Researcher: The target is the bacterial S23 ribosomal protein, with this sequence: MESYKELMVWQKAIELVVKVYQITKTFPQQERYALTSQIQRAVTSIPANIAEGWGRGSTKEYIHHLKISRGSLMELETHLIVAQRLQYILNLESLKLIQQEIEVIGKMLNKLIISLEKRI

The starting minibinder is: SREYRDQFAEIFDTREELRAFARELAGLFAKGIRAIRRRGDEDDPEEREELVEFVKELQADFDAALARALAR

Predicted structure:
Amino acid sequence: MESYKELMVWQKAIELVVKVYQITKTFPQQERYALTSQIQRAVTSIPANIAEGWGRGSTKEYIHHLKISRGSLMELETHLIVAQRLQYILNLESLKLIQQEIEVIGKMLNKLIISLEKRI
Amino acid sequence: SREYRDQFAEIFDTREELRAFARELAGLFAKGIRAIRRRGDEDDPEEREELVEFVKELQADFDAALARALAR
């Protein structure tokens, strides 16, 4: 386990959860069980699957869960683009910062996956 | 930055929404701690407990901000 890098990506994912819950506050109530719910599920899945990989005890299962996290990150990014085009996001500066953090987390996940794949 | 944590009361419309969010974060932190501890037999036990303490300290920071928001 590459201890501090793994914790750092997990910590950034936790902080992303908070920021995304904040930005979805302005979404219309009609989206509560649609786009808002989908975004909130996607973002919470990211740190959950990073941690799930930690507890599996095999490198292969760890890689699998990191790939699930990466998939959830891409899903979140897509949903935020949709939300922006529907004009649900009022604070575009916050969205830009969130999109930058998504890119950082994605690069960190890719580096972890590549590093772990070299060990198997 | 950490400043957004001090704004939790402004993020949520009701105390119940804030409490539900606090429970969600607590679940994510608990999952992280359990996962680190279950990695177990092959890892350096001292390093593992250092990681648990790091996660607990991070959780304490979030818990303090949530508690301030709920006390408002």

Modeller: All the structures and binding effects we discuss are computed predictions, not measurements.

Researcher: The first candidate swaps the binder's glutamate 42 to arginine, at a loop position with no steady target contact. Should it go into the affinity-maturation round?

Modeller: That's optional; predicted binding seems unaffected. Arg42 lies near the target's Arg119, a like charge, and finds no favorable partner. The starting design remains the current lead.

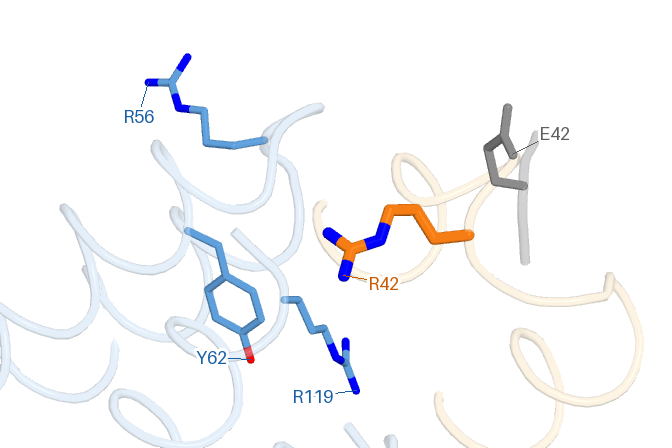
Glutamate 42 to arginine near target Arg56, Tyr62 and Arg119, with the old side chain gray, the new one orange and target residues blue. These views use one predicted model apiece and draw its polar contacts as dashes; the text follows the consensus of the predictions, so the two can differ.

Researcher: Next come aspartate 13 to glutamine, phenylalanine 29 to leucine and leucine 58 to glutamine. Asp13 grazes the target's Lys25, while Phe29 and Leu58 rest against its Trp10 and Gln11, respectively. Which direction does affinity move?

Modeller: Sharply downward in the prediction, with no reliable binding pose. Shrinking one hydrophobic side chain and making another polar may weaken the packing, but no single swap can be blamed.

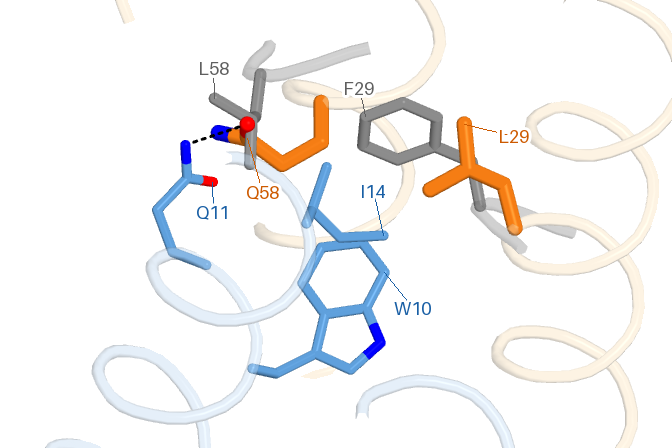
Leucine 58 to glutamine and phenylalanine 29 to leucine, with target Trp10, Gln11 and Ile14.

Researcher: Take leucine 58 to glutamine with phenylalanine 29 to histidine and arginine 5 to asparagine. In helix 1, Arg5 forms a salt bridge with target Glu15. Does this set tend to improve or spoil binding?

Modeller: It tends to spoil predicted binding. His29 still meets target Trp10, but Gln58 only brushes Trp10 and Gln11, and Asn5 loses the salt bridge. Either the missing charge or the more polar packing surface could be responsible.

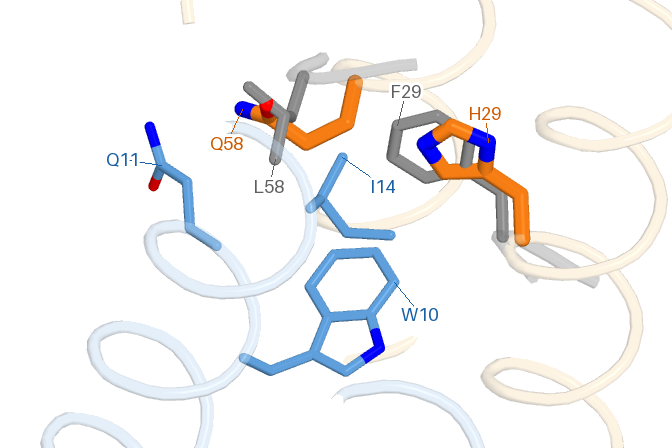
Leucine 58 to glutamine and phenylalanine 29 to histidine, with target Trp10, Gln11 and Ile14.

Researcher: Leu25, in the binder's helix 2, has no consistent target contact. Should I expect leucine 25 to aspartate to leave binding intact, or change it?

Modeller: Expect a large change for the worse, with no trustworthy pose. Lost contacts don't explain it. Aspartate may place a charge in hydrophobic surroundings, or destabilize the helix that faces the target.

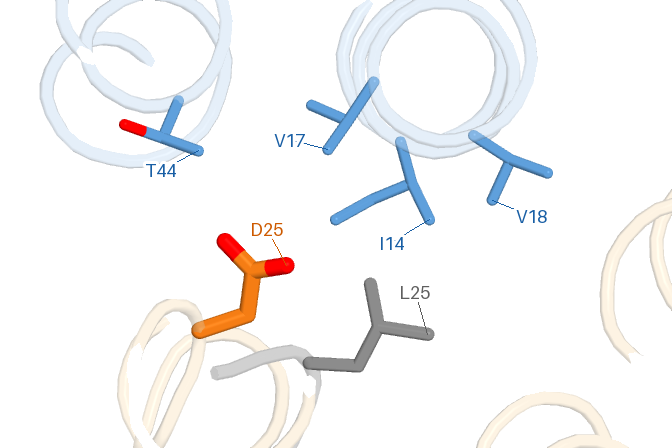
Leucine 25 to aspartate, with target Ile14, Val17, Val18 and Thr44.

Researcher: Gln7, in helix 1, also lacks a steady target contact. Should glutamine 7 to proline go forward?

Modeller: It's optional, as modelled binding is about the same. Pro7 makes no lasting contact either, though the binder's Leu25 now reaches target Val18. Proline often disrupts helices but appears tolerated here. The current lead stays as it is.

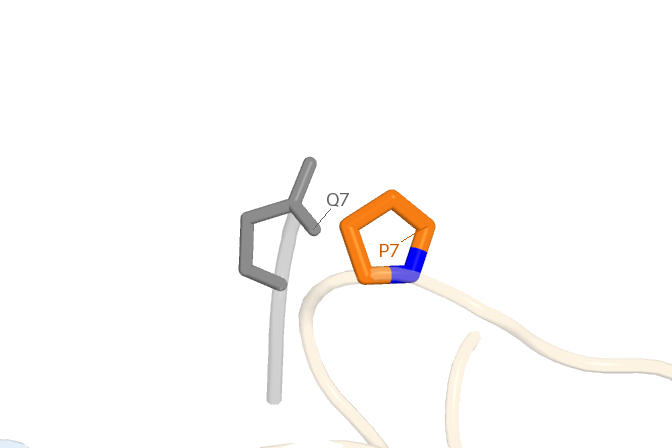
Glutamine 7 to proline, with the old binder overlaid on the new pose and no target residue near enough to draw.

Researcher: Ile36, in helix 2, sits against the target's Trp54. Which way does affinity move with isoleucine 36 to leucine?

Modeller: Upward, by prediction, and this candidate becomes the current lead. Leu36 touches the same tryptophan, so the contacts alone don't explain the gain. Leucine generally suits helices better than beta-branched isoleucine, and it may fit the ring more comfortably.

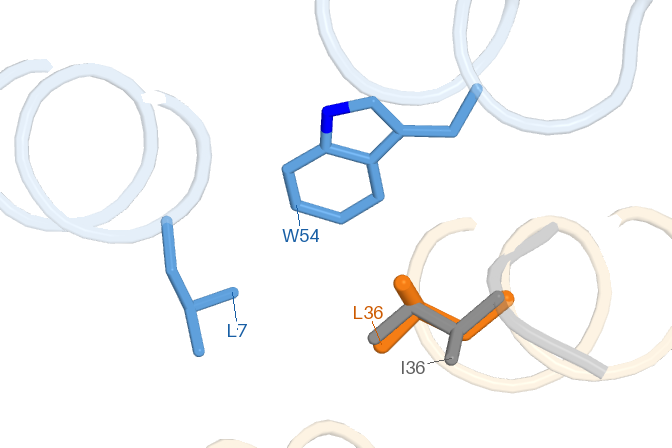
Isoleucine 36 to leucine, with target Leu7 and Trp54.

Researcher: With Leu36 in place, Glu42 lightly touches target Gly57. Does glutamate 42 to arginine tend to improve or spoil binding on this background?

Modeller: It tends to improve computed binding, so Arg42 joins Leu36 in the current lead. It now forms a salt bridge with target Glu6, which probably outweighs the loss of a backbone hydrogen bond between the binder's Ile11 and target Lys25. The same swap was neutral earlier, so its value seems to depend on where the loop settles.

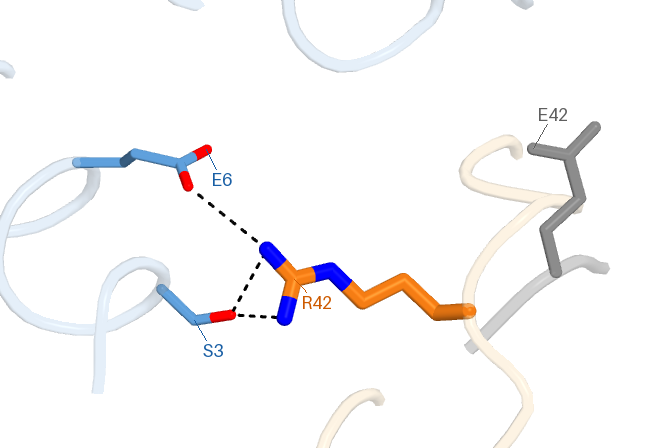
Glutamate 42 to arginine, with target Ser3 and Glu6 and the old binder overlaid on the new pose.

Researcher: Now phenylalanine 29 to leucine, arginine 39 to glutamine and arginine 42 to lysine. Phe29 meets target Trp10, both arginines pair with target Glu6, and Arg39 also lies against target Trp54. Should I expect binding to stay intact?

Modeller: No, expect it to be much worse; no dependable pose emerges. Glutamine removes a charge, lysine shortens the reach of another, and leucine removes an aromatic ring. Both candidates carrying Leu29 lack a reliable pose, which is suggestive, but neither isolates it.

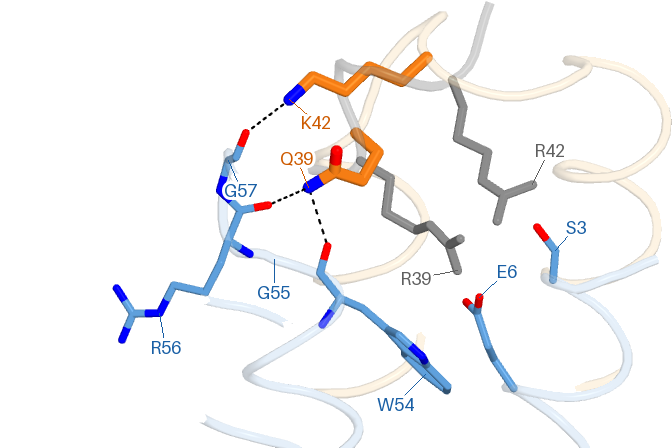
Arginine 39 to glutamine and arginine 42 to lysine, with target Ser3, Glu6, Trp54, Gly55, Arg56 and Gly57.

Researcher: Leu28, in the middle of helix 2, nestles against the target's Ile14, Pro47 and Ala48. Should leucine 28 to glutamate go into the maturation round?

Modeller: No; it is predicted to undermine binding badly. Glu28 only skims that patch, and the binder's Lys31 loses its salt bridge with target Glu52. A carboxylate probably gives up water here with little in return.

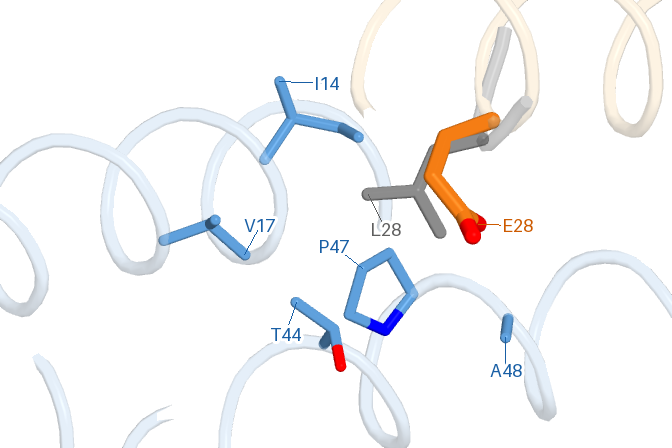
Leucine 28 to glutamate, with target Ile14, Val17, Thr44, Pro47 and Ala48.

Researcher: Arg39, late in helix 2, touches both Glu6 and Trp54 on the target. Where does affinity go with arginine 39 to leucine alone?

Modeller: Steeply downward in the model. Leu39 keeps the tryptophan contact but cannot form the salt bridge. That suggests arginine's charged tip matters, and hydrophobic packing alone is not enough.

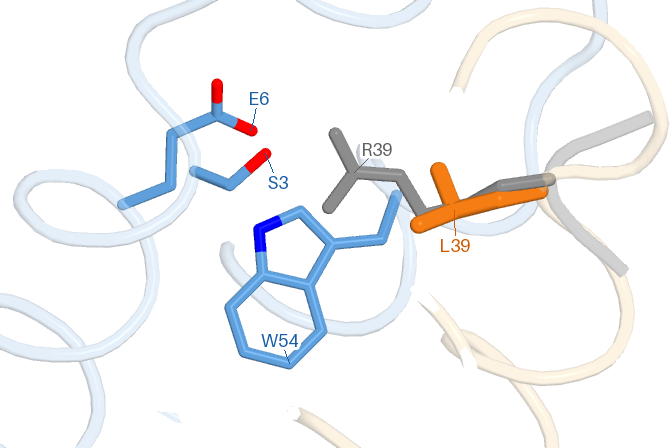
Arginine 39 to leucine, with target Ser3, Glu6 and Trp54.

Researcher: Consider glutamate 24 to arginine, leucine 28 to phenylalanine and aspartate 41 to lysine. Glu24 grazes target Tyr21, Asp41 grazes target Gly57, and Leu28 covers the Ile14 patch. Do they improve or spoil binding?

Modeller: They are predicted to spoil it severely. Arg24 hydrogen-bonds to target Tyr21 and meets Thr44, while Lys41 holds no contact. Phe28 lies against target Val17, Thr44 and Pro47, giving up Ile14 and Ala48. The ring may be too bulky for leucine's place, though the other swaps could contribute.

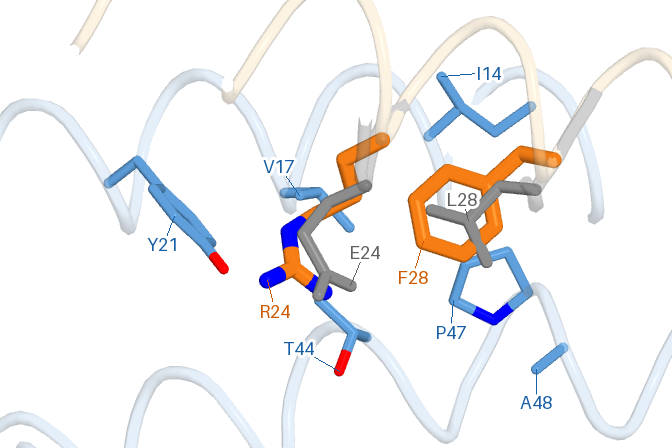
Leucine 28 to phenylalanine and glutamate 24 to arginine, with target Ile14, Val17, Tyr21, Thr44, Pro47 and Ala48.

Researcher: In the current lead, Arg5 only just reaches target Glu15. Should I expect arginine 5 to lysine to leave binding intact, or change it?

Modeller: Expect a change for the worse. Lys5 keeps the charge but has no steady contact. Like asparagine earlier, it may lack the reach to engage Glu15, although so light an original contact makes that explanation tentative.

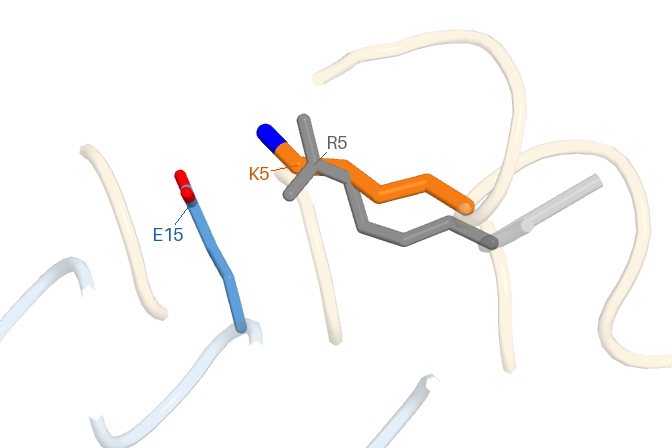
Arginine 5 to lysine, with target Glu15.

Researcher: Glu10, in helix 1, brushes the target's Lys25. Should glutamate 10 to tryptophan go forward?

Modeller: No; modelled binding falls a long way. Trp10 of the binder rests on target Gln22 and makes a backbone hydrogen bond with Lys25, so the contacts don't account for the drop. Perhaps an acid suits this polar edge better than a large ring.

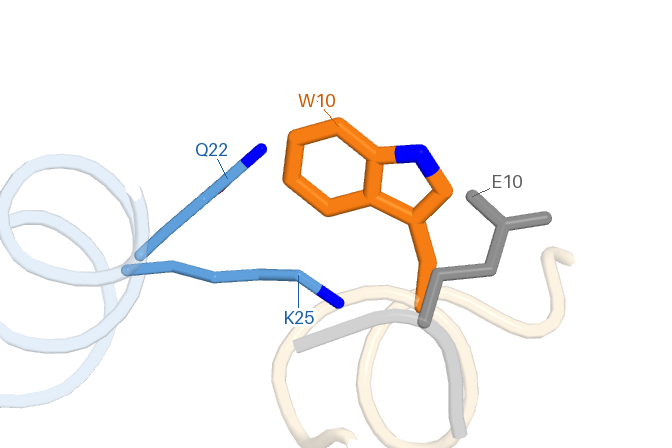
Glutamate 10 to tryptophan, with target Gln22 and Lys25.

Researcher: Gly32, in helix 2, makes slight contact with target Ala51 and Trp54. Which direction does affinity move with glycine 32 to isoleucine?

Modeller: Downward, by prediction. Ile32 presses against the target's Trp10, Ala51 and Trp54, while the binder's Leu51 loses target Ser3. Glycine probably lets the helices approach closely, and a branched side chain may crowd them.

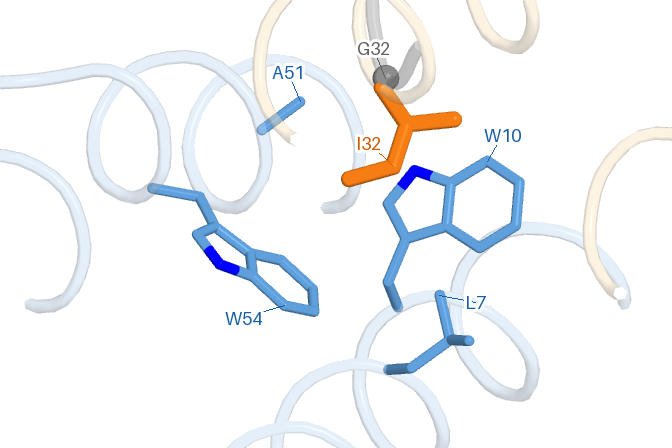
Glycine 32 to isoleucine, with target Leu7, Trp10, Ala51 and Trp54.

Researcher: Next are lysine 31 to methionine, alanine 35 to glycine and phenylalanine 54 to glutamine. On the target, Lys31 meets Ala48 and Ala51 and pairs with Glu52, Ala35 touches Ala51 and Trp54, and Phe54 covers Leu7 and Gln11. Does the set improve or spoil binding?

Modeller: It tends to improve predicted binding, and all three swaps enter the current lead. Met31 keeps target Ala48, Gln54 keeps Leu7, and Gly35 only skims Ala51, Trp54 and Gly55. The Glu52 salt bridge goes, but the binder's Arg39 gains a hydrogen bond to target Ser3, Arg42 gains one to the backbone of target Arg56, and Glu24 settles on target Thr44. Less bulk may let the binder seat better, but the credit belongs to the set.

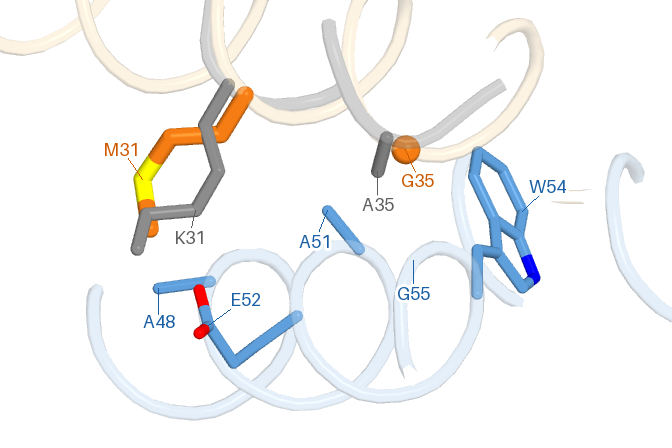
Lysine 31 to methionine and alanine 35 to glycine, with target Ala48, Ala51, Glu52, Trp54 and Gly55.

Researcher: Take glutamine 7 to leucine, phenylalanine 21 to aspartate and phenylalanine 62 to leucine. On the target, Gln7 grazes Gln22, Phe21 lies against Val18 and Tyr21, and Phe62 against Ile14 and Val18. Should I expect binding to stay intact or change?

Modeller: Expect it to change greatly for the worse. The pose shifts, none of the new side chains holds a contact, and helix 1 loses its links to target Glu15, Lys19 and Gln22. Removing the aromatic cover around Val18 is a likely cause, though the swaps can't be separated.

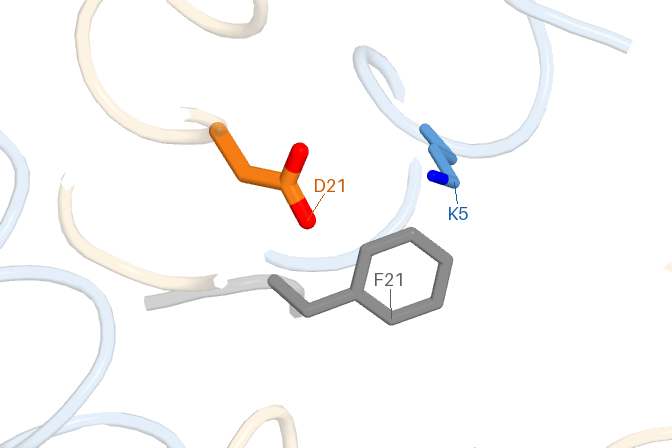
Phenylalanine 21 to aspartate, with target Lys5 and the old binder overlaid on the new pose.

Researcher: Which design comes out best overall?

Modeller: The one carrying Met31, Gly35, Leu36, Arg42 and Gln54. It is predicted to bind far better than the start, with a confidently modelled interface. Its sequence is: SREYRDQFAEIFDTREELRAFARELAGLFAMGIRGLRRRGDRDDPEEREELVEQVKELQADFDAALARALAR

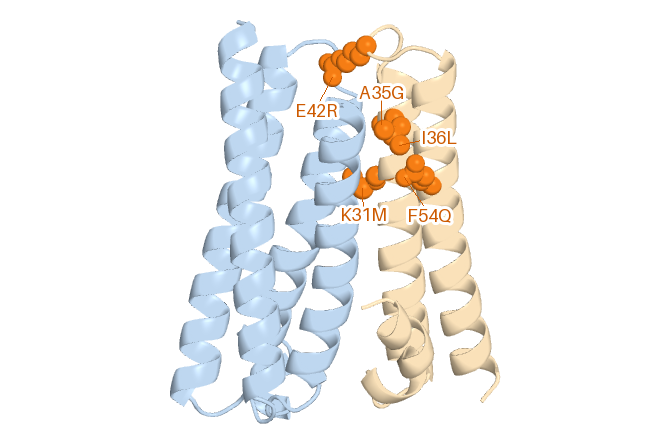
The final complex, with the target pale blue, the binder pale orange and side chains that differ from the start as orange spheres.

Researcher: What does this target want from a binder?

Modeller: The predictions favor hydrophobic cover for the target's Trp10, Ile14, Val18, Tyr21, Pro47 and Ala48. The binder's Leu28 is central to that, with Phe21, Phe29 and Phe62 around it, although those rings were only changed alongside other residues. Facing target Ala51 and Trp54, they favor glycine at 32 and leucine at 36, with Met31, Gly35 and Gln54 supported as a group.

At the edges, they favor arginines on the binder: Arg5 toward target Glu15, Arg39 toward Glu6 and Ser3, and Arg42, which finally reaches the backbone of Arg56. They disfavor acids at binder positions 25 and 28, bulk at 32, tryptophan at 10, and replacing Arg5 or Arg39. Extra contacts alone do not guarantee better predicted binding.